Engineer: The target is a UspA domain-containing protein from Chloroflexota.

Target sequence: MFTRILVPLDGSPLAEQTLPYVRILGAAANTPISLIRIFDPVPPDLAEPAHGLYETQIAASLRDVAVDYLNSIKSGLGETGSDISCEAF

Starting minibinder: SNLPPVLAVEDKDGNWFLAYFIGPGSLIPLKFLKHVLRALKAVVSNVEVSRRREGDYVVVRIYDRKSGKTIYYYFRVKGDVLEFLRREVR

Here is the predicted structure of the unmutated complex.
């Protein structure tokens, strides 16, 4: 029935309330699941002009943390029979 | 609080829908609707997604360029949550 499920997560318990439904939908039809985390831009006070290279490093670190979070969620879903991808933006 | 979760799903015809769990009267935090729409914009290149506030109402428009179909979702604003009223396909 469904061919793709997007699951937006932000690290909050409220967003994670979707996960039991995601397990059910994934198991029912082996539907591909995309775990998505959209994070805020680097705060301006951390993105000083004299630290332009540090802004890029901070953004990369935030993305790595978000991907690690999504991978931990993926592991917690267990066996769904579906392909699960993790993407941070 | 145990507000219904919000997901975005694609059907076999390529149409995108907000949440399998959304029915009339469902409450959705505005914050999570925004997250779903940003995720949809970021991942799906063939849809145009917009959200407009019209007084006490929020209207979400999802237009699929491949099919030419547009889906509208209507919500009533209740503070920082939205009450889903109806879906309309054109």
């Amino acid at each position: 029935m469904f061919t793709r499920i997007l699951v937006p997560l932000d690290g909050s318990p409220l967003a994670e309330q979707t996960l039991p439904y995601v397990r059910i939908l994934g198991a029912a039809a082996n539907t591909p699941i995309s775990l998505i985390r959209i994070f805020d831009p680097v705060p301006p006070d951390l993105a000083e002009p004299a630290h332009g290279l540090y802004e890029t490093q901070i953004a990369a670190s935030l993305r790595d943390v978000a991907v690690d979070y999504l991978n931990s969620i993926k592991s917690g879903l267990g066996e769904t029979g579906s392909d699960i991808s993790c993407e941070a933006f | 609080s145990n507000l219904p979760p919000v997901l975005a799903v694609e059907d076999k015809d390529g149409n995108w829908f907000l949440a399998y769990f959304i029915g009339p009267g469902s409450l959705i935090p505005l914050k999570f609707l925004k997250h779903v729409l940003r995720a949809l914009k970021a991942v799906v290149s063939n849809v145009e997604v917009s959200r407009r506030r019209e007084g006490d109402y929020v209207v979400v428009r999802i237009y699929d360029r491949k099919s030419g179909k547009t889906i509208y979702y209507y919500f009533r604003v209740k503070g920082d949550v939205l009450e889903f009223l109806r879906r309309e396909v054109r």

Analyst: All structures and binding outcomes here are computed predictions, not measurements.

Engineer: How does A8E stack up against the starting design, our first reference?

Analyst: Behind it in predicted binding. A8, in the binder's first strand, packs against target L6 and pairs with it through a backbone hydrogen bond. Glutamate leaves no reliable pose, probably because it puts a charge against that hydrophobic side chain.

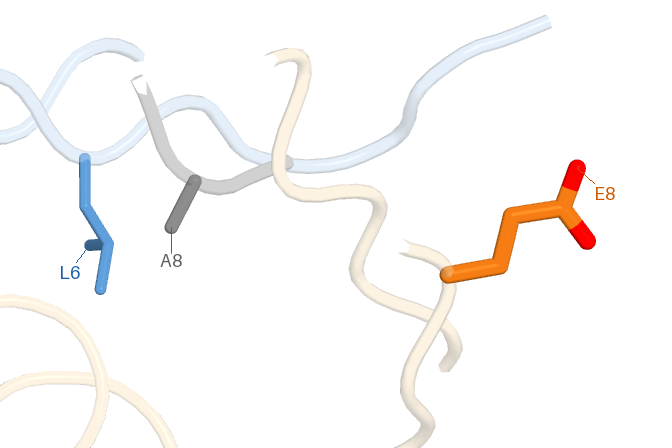
A8E overlaid on the reference pose near target L6, with the old side chain gray, the new one orange and target residues blue. These views use one predicted model apiece and draw its polar contacts as dashes; the text goes by what most predictions agree on, which may be fewer bonds.

Engineer: Does A39Q strengthen binding?

Analyst: No, predicted binding weakens. A39, on the binder's first helix, rests against target I36. With glutamine the complex becomes uncertain, suggesting that a long polar side chain fits this nonpolar spot badly.

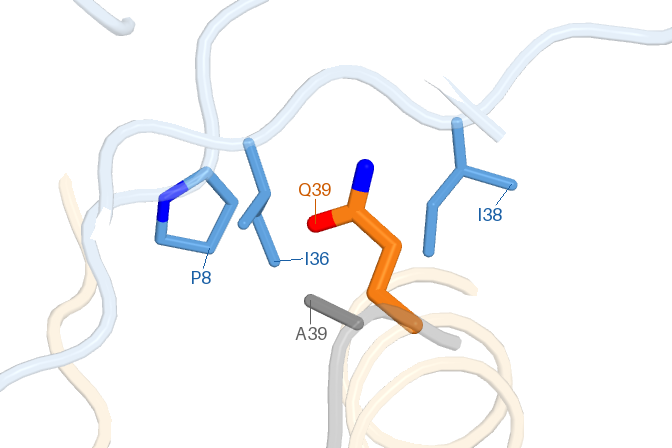
A39Q with target P8, I36 and I38.

Engineer: Is complex formation favored or disfavored by L3D?

Analyst: Neither, as modelled, so L3 stays. This binder loop residue only grazes target Q17, and aspartate grazes L14 and Q17. Binder H35 gains packing on target I38, to no evident benefit.

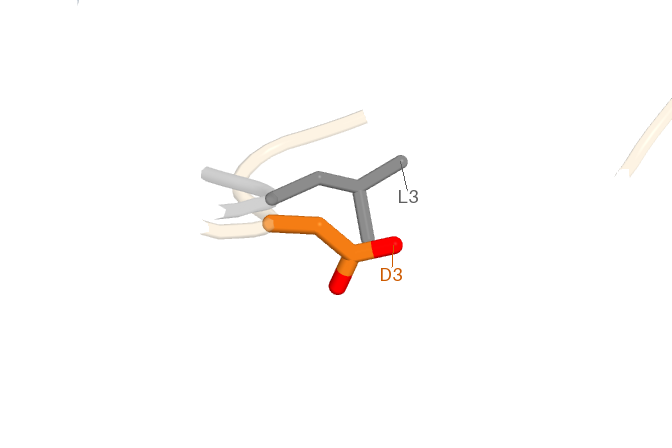
L3D, with no target residue near enough to draw.

Engineer: Summarize the consequence of E10V.

Analyst: Reduced predicted binding. E10, in the binder's first strand, pairs with the backbone of target T3 and R4 and makes further hydrogen bonds to T3. Valine gives no dependable pose, perhaps because its side chain cannot hydrogen-bond.

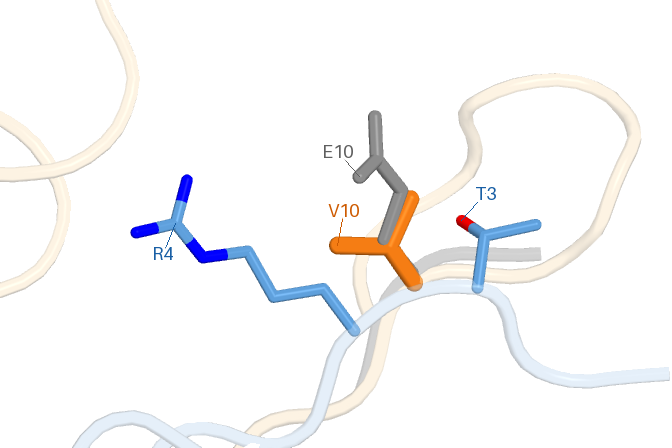
E10V with target T3 and R4.

Engineer: Would you anticipate weaker binding from E10N?

Analyst: No, comparable binding is expected. Asparagine keeps the same hydrogen bonds to target T3 and R4, so polarity seems to matter here more than charge. The reference keeps E10.

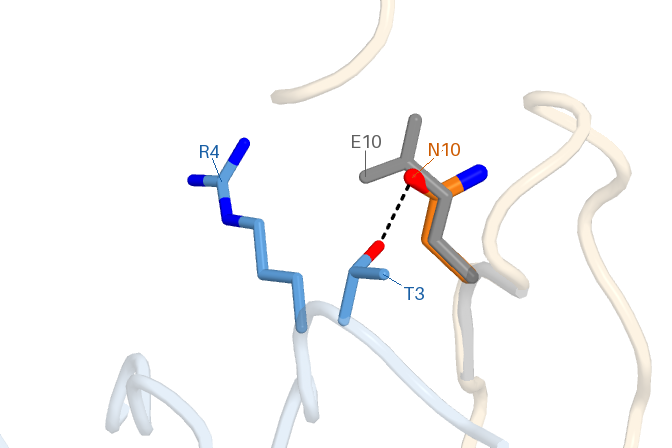
E10N with target T3 and R4.

Engineer: How does F32Y+L40F compare with the reference?

Analyst: It falls behind in the prediction. On the binder's helix, F32 packs against target L14 and A15, while L40 just brushes L6. The variant has no convincing pose. The added hydroxyl or the bulkier ring could be responsible, and this step cannot separate them.

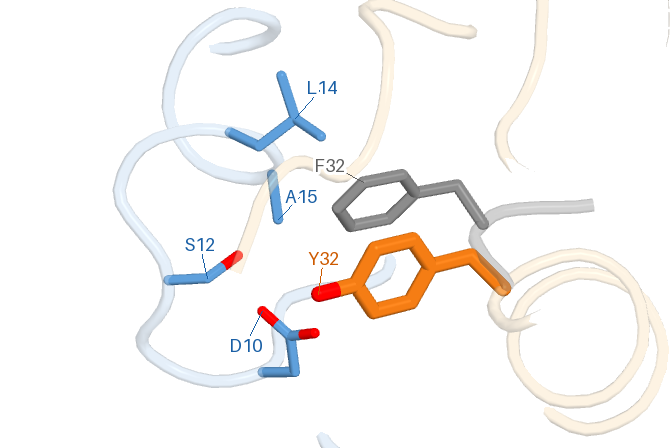
F32Y overlaid on the reference pose near target D10, S12, L14 and A15.

Engineer: Does L3P+H35Y strengthen binding?

Analyst: Yes, predicted binding is far stronger, and this becomes the reference. Binder P3 grazes target Q17, as leucine did. On the helix, H35 packed against and hydrogen-bonded to target D10, whereas Y35 lies against P8, L9, D10 and I38 and hydrogen-bonds to the backbone of L9 and I38. That wider reach makes tyrosine the likelier contributor, though the mutations come together.

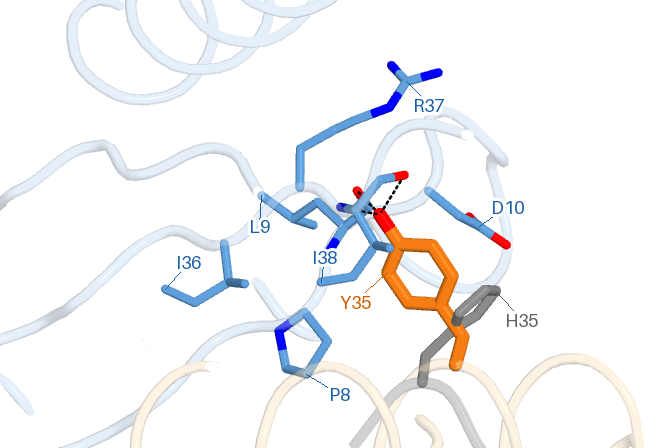
H35Y with target P8, L9, D10 and I38.

Engineer: Does F17Y+Y35F favor or disfavor the complex?

Analyst: It is strongly disfavored in the prediction. F17, in the binder's second strand, packs on target F2, but tyrosine there holds no lasting contact. Binder F35 keeps the ring packing yet, lacking a hydroxyl, loses the hydrogen bonds to target L9 and I38. Either loss may contribute.

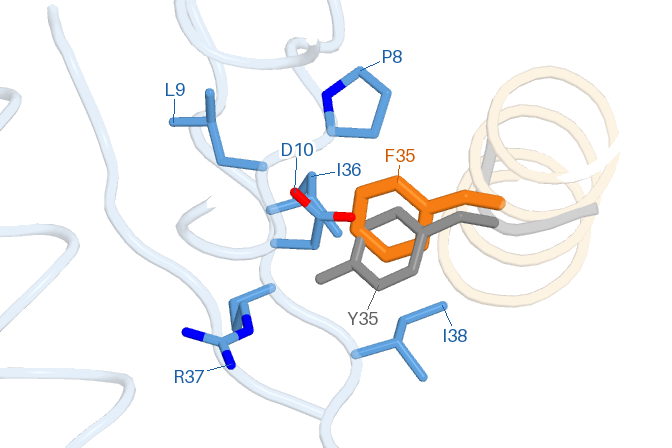
Y35F with target P8, L9, D10 and I38.

Engineer: What is the consequence of Y35Q alone?

Analyst: Reduced predicted binding. Glutamine packs against and hydrogen-bonds to target D10 only, much as histidine did. Binder A39 also loses target P8, while binder Y20 gains target Y21. This isolates position 35, where tyrosine's ring and hydroxyl apparently do what a flexible amide cannot.

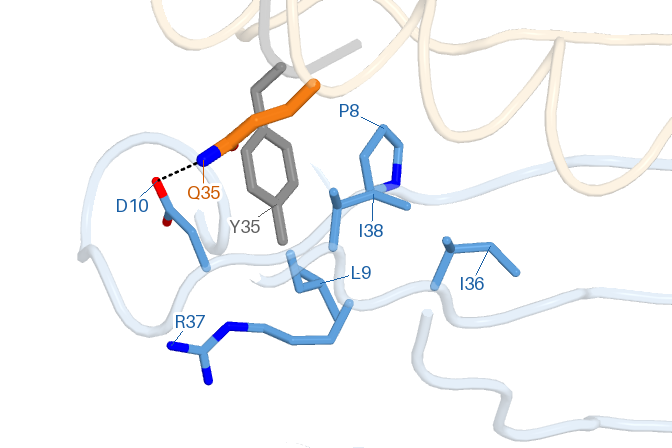
Y35Q with target P8, L9, D10 and I38.

Engineer: Would you expect A8I to bind less well?

Analyst: No, better binding is expected, and it becomes the reference. Isoleucine preserves the backbone pairing and packing with target L6 and also reaches P8, although binder V9 loses target I5. The site evidently has room for a larger hydrophobic group, so glutamate's problem was probably its charge.

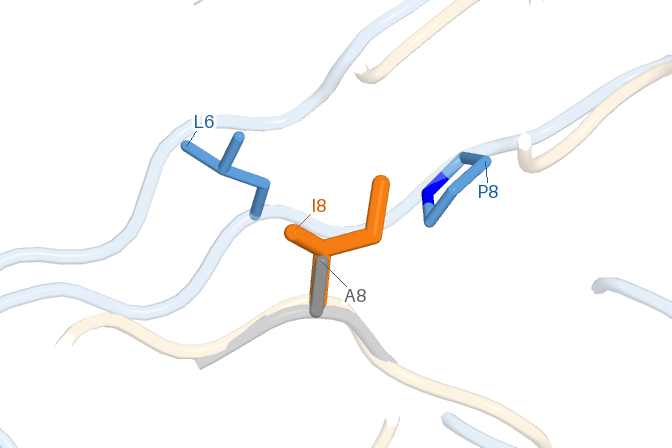
A8I with target L6 and P8.

Engineer: Where does F32Y+V36F stand against the reference?

Analyst: Far behind in predicted binding. On the binder's helix, position 32 still packs on target L14 and A15, and position 36 on P8, so the contacts do not explain the drop. Crowding from a ring replacing valine is possible, but unproven.

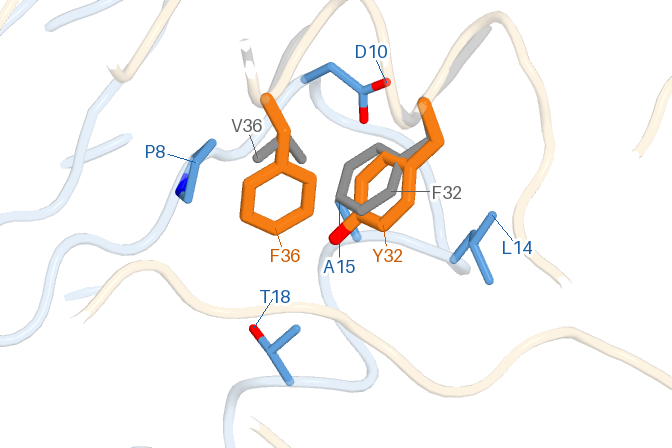
F32Y+V36F with target P8, L14 and A15.

Engineer: Does V43L strengthen binding?

Analyst: No, predicted binding gets much weaker. Both side chains at this binder helix position touch target L6, I36 and F89, and binder K12 even gains a backbone hydrogen bond with target M1. The contacts give no explanation, though leucine's longer shape may fit poorly.

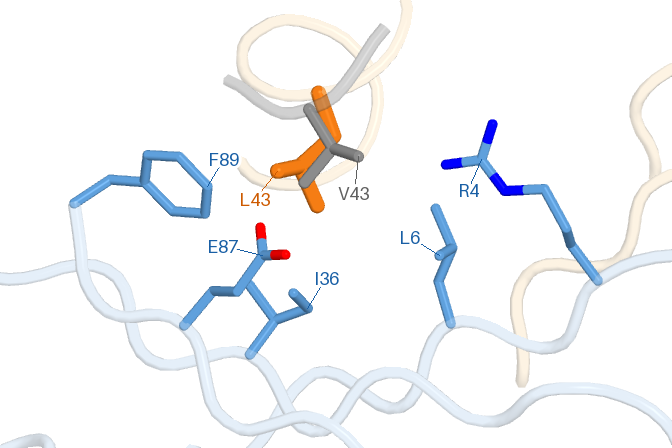
V43L with target L6, I36 and F89.

Engineer: Is complex formation favored or disfavored by P4R?

Analyst: Favored, as computed, and it becomes the reference. P4, in the binder's opening loop, has no persistent target contact, and arginine only skims target L14. So light a touch hardly explains the gain, which might instead reflect a freer backbone.

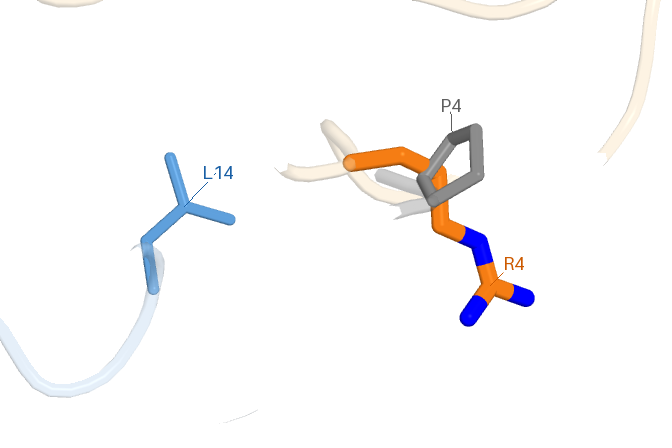
P4R with target L14.

Engineer: Sum up the effect of F32Y+A39V.

Analyst: Essentially unaltered predicted binding, so the reference stands. Binder Y32 keeps target L14 and A15 but loses the D10 contact that F32 now makes. Binder V39 touches target P8, I36 and I38, as alanine does, and binder L7 gains target I5. Both mutations seem tolerable together, which casts suspicion on L40F and V36F in the earlier pairs without proving it.

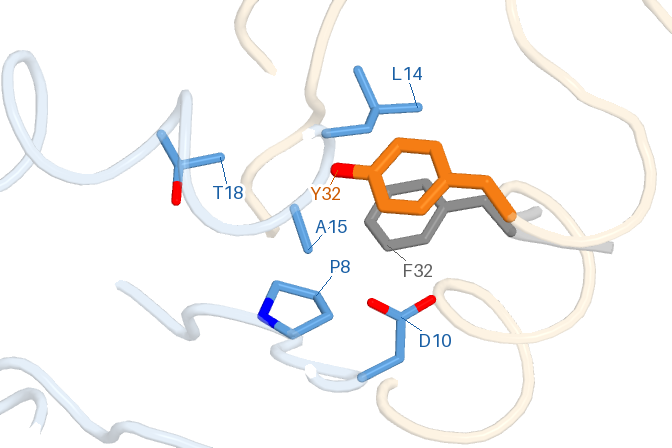
F32Y with target D10, L14 and A15.

Engineer: Would you anticipate weaker binding from P5D+E10G?

Analyst: Yes, much weaker binding is expected. Binder loop residue P5 packs on target L14, Q17 and T18, and binder E10 holds T3 and R4. Neither replacement keeps a stable contact, the pose shifts, and binder L7 loses target V7, T18 and V22. A charge on the packing surface and a flexible glycine in the strand could each do harm.

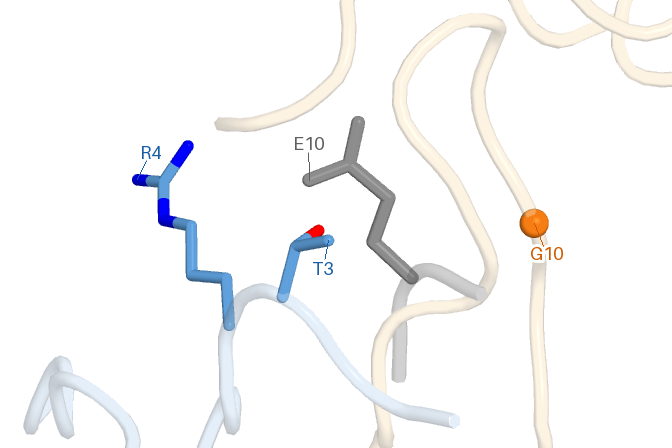
E10G with target T3 and R4.

Engineer: How does L7W stack up?

Analyst: Roughly level in predicted binding, so L7 stays. In the binder's first strand, leucine touches target V7, T18 and V22. Tryptophan keeps the latter two and trades V7 for Y21 and L25. Binder I8 loses target P8, while binder K12 gains a backbone hydrogen bond with target M1. These changes may cancel out.

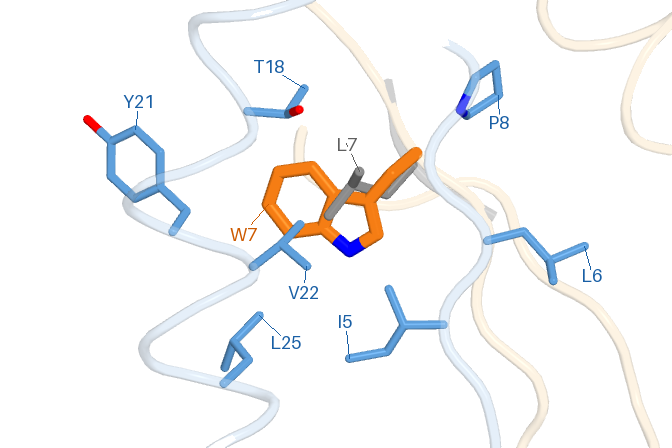
L7W with target T18, Y21, V22 and L25.

Engineer: Which design is best overall?

Analyst: The one carrying L3P+P4R+A8I+H35Y, with a confident modelled interface and far better predicted binding than the start.

Final sequence: SNPRPVLIVEDKDGNWFLAYFIGPGSLIPLKFLKYVLRALKAVVSNVEVSRRREGDYVVVRIYDRKSGKTIYYYFRVKGDVLEFLRREVR

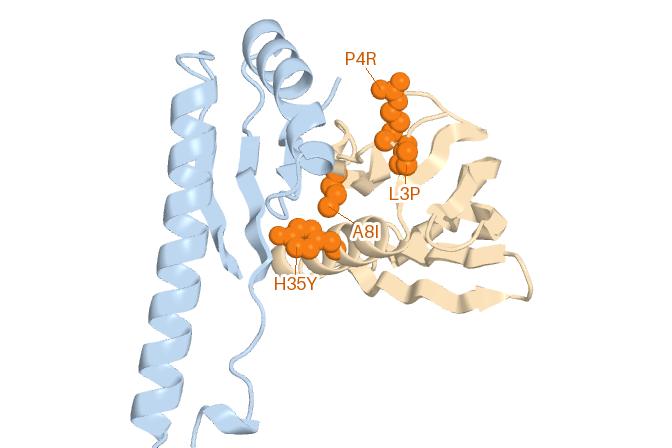
The final complex, with the target pale blue, the binder pale orange and side chains that differ from the start as orange spheres.

Engineer: What does this target want from a binder?

Analyst: The predictions favor a strand paired with target T3, R4 and L6, alongside a helix covering P8, I36, I38 and F89. The binder's strand does best with hydrophobic residues at 7 and 8, notably isoleucine at 8, and a hydrogen-bonding side chain such as glutamate or asparagine at 10. Before it, the favored loop has arginine at 4 and proline at 5, the latter against target L14, Q17 and T18.

On the binder's helix, the predictions favor an aromatic ring at 32, compact nonpolar residues at 36, 39 and 43, and especially tyrosine at 35, which both packs and hydrogen-bonds to the target backbone. They argue against glutamate at 8, valine at 10, glutamine at 35 or 39, and leucine at 43. Extra bulk at 36 or 40, and the P5D+E10G and F17Y+Y35F mutations, also look unfavorable, though that evidence comes only from pairs.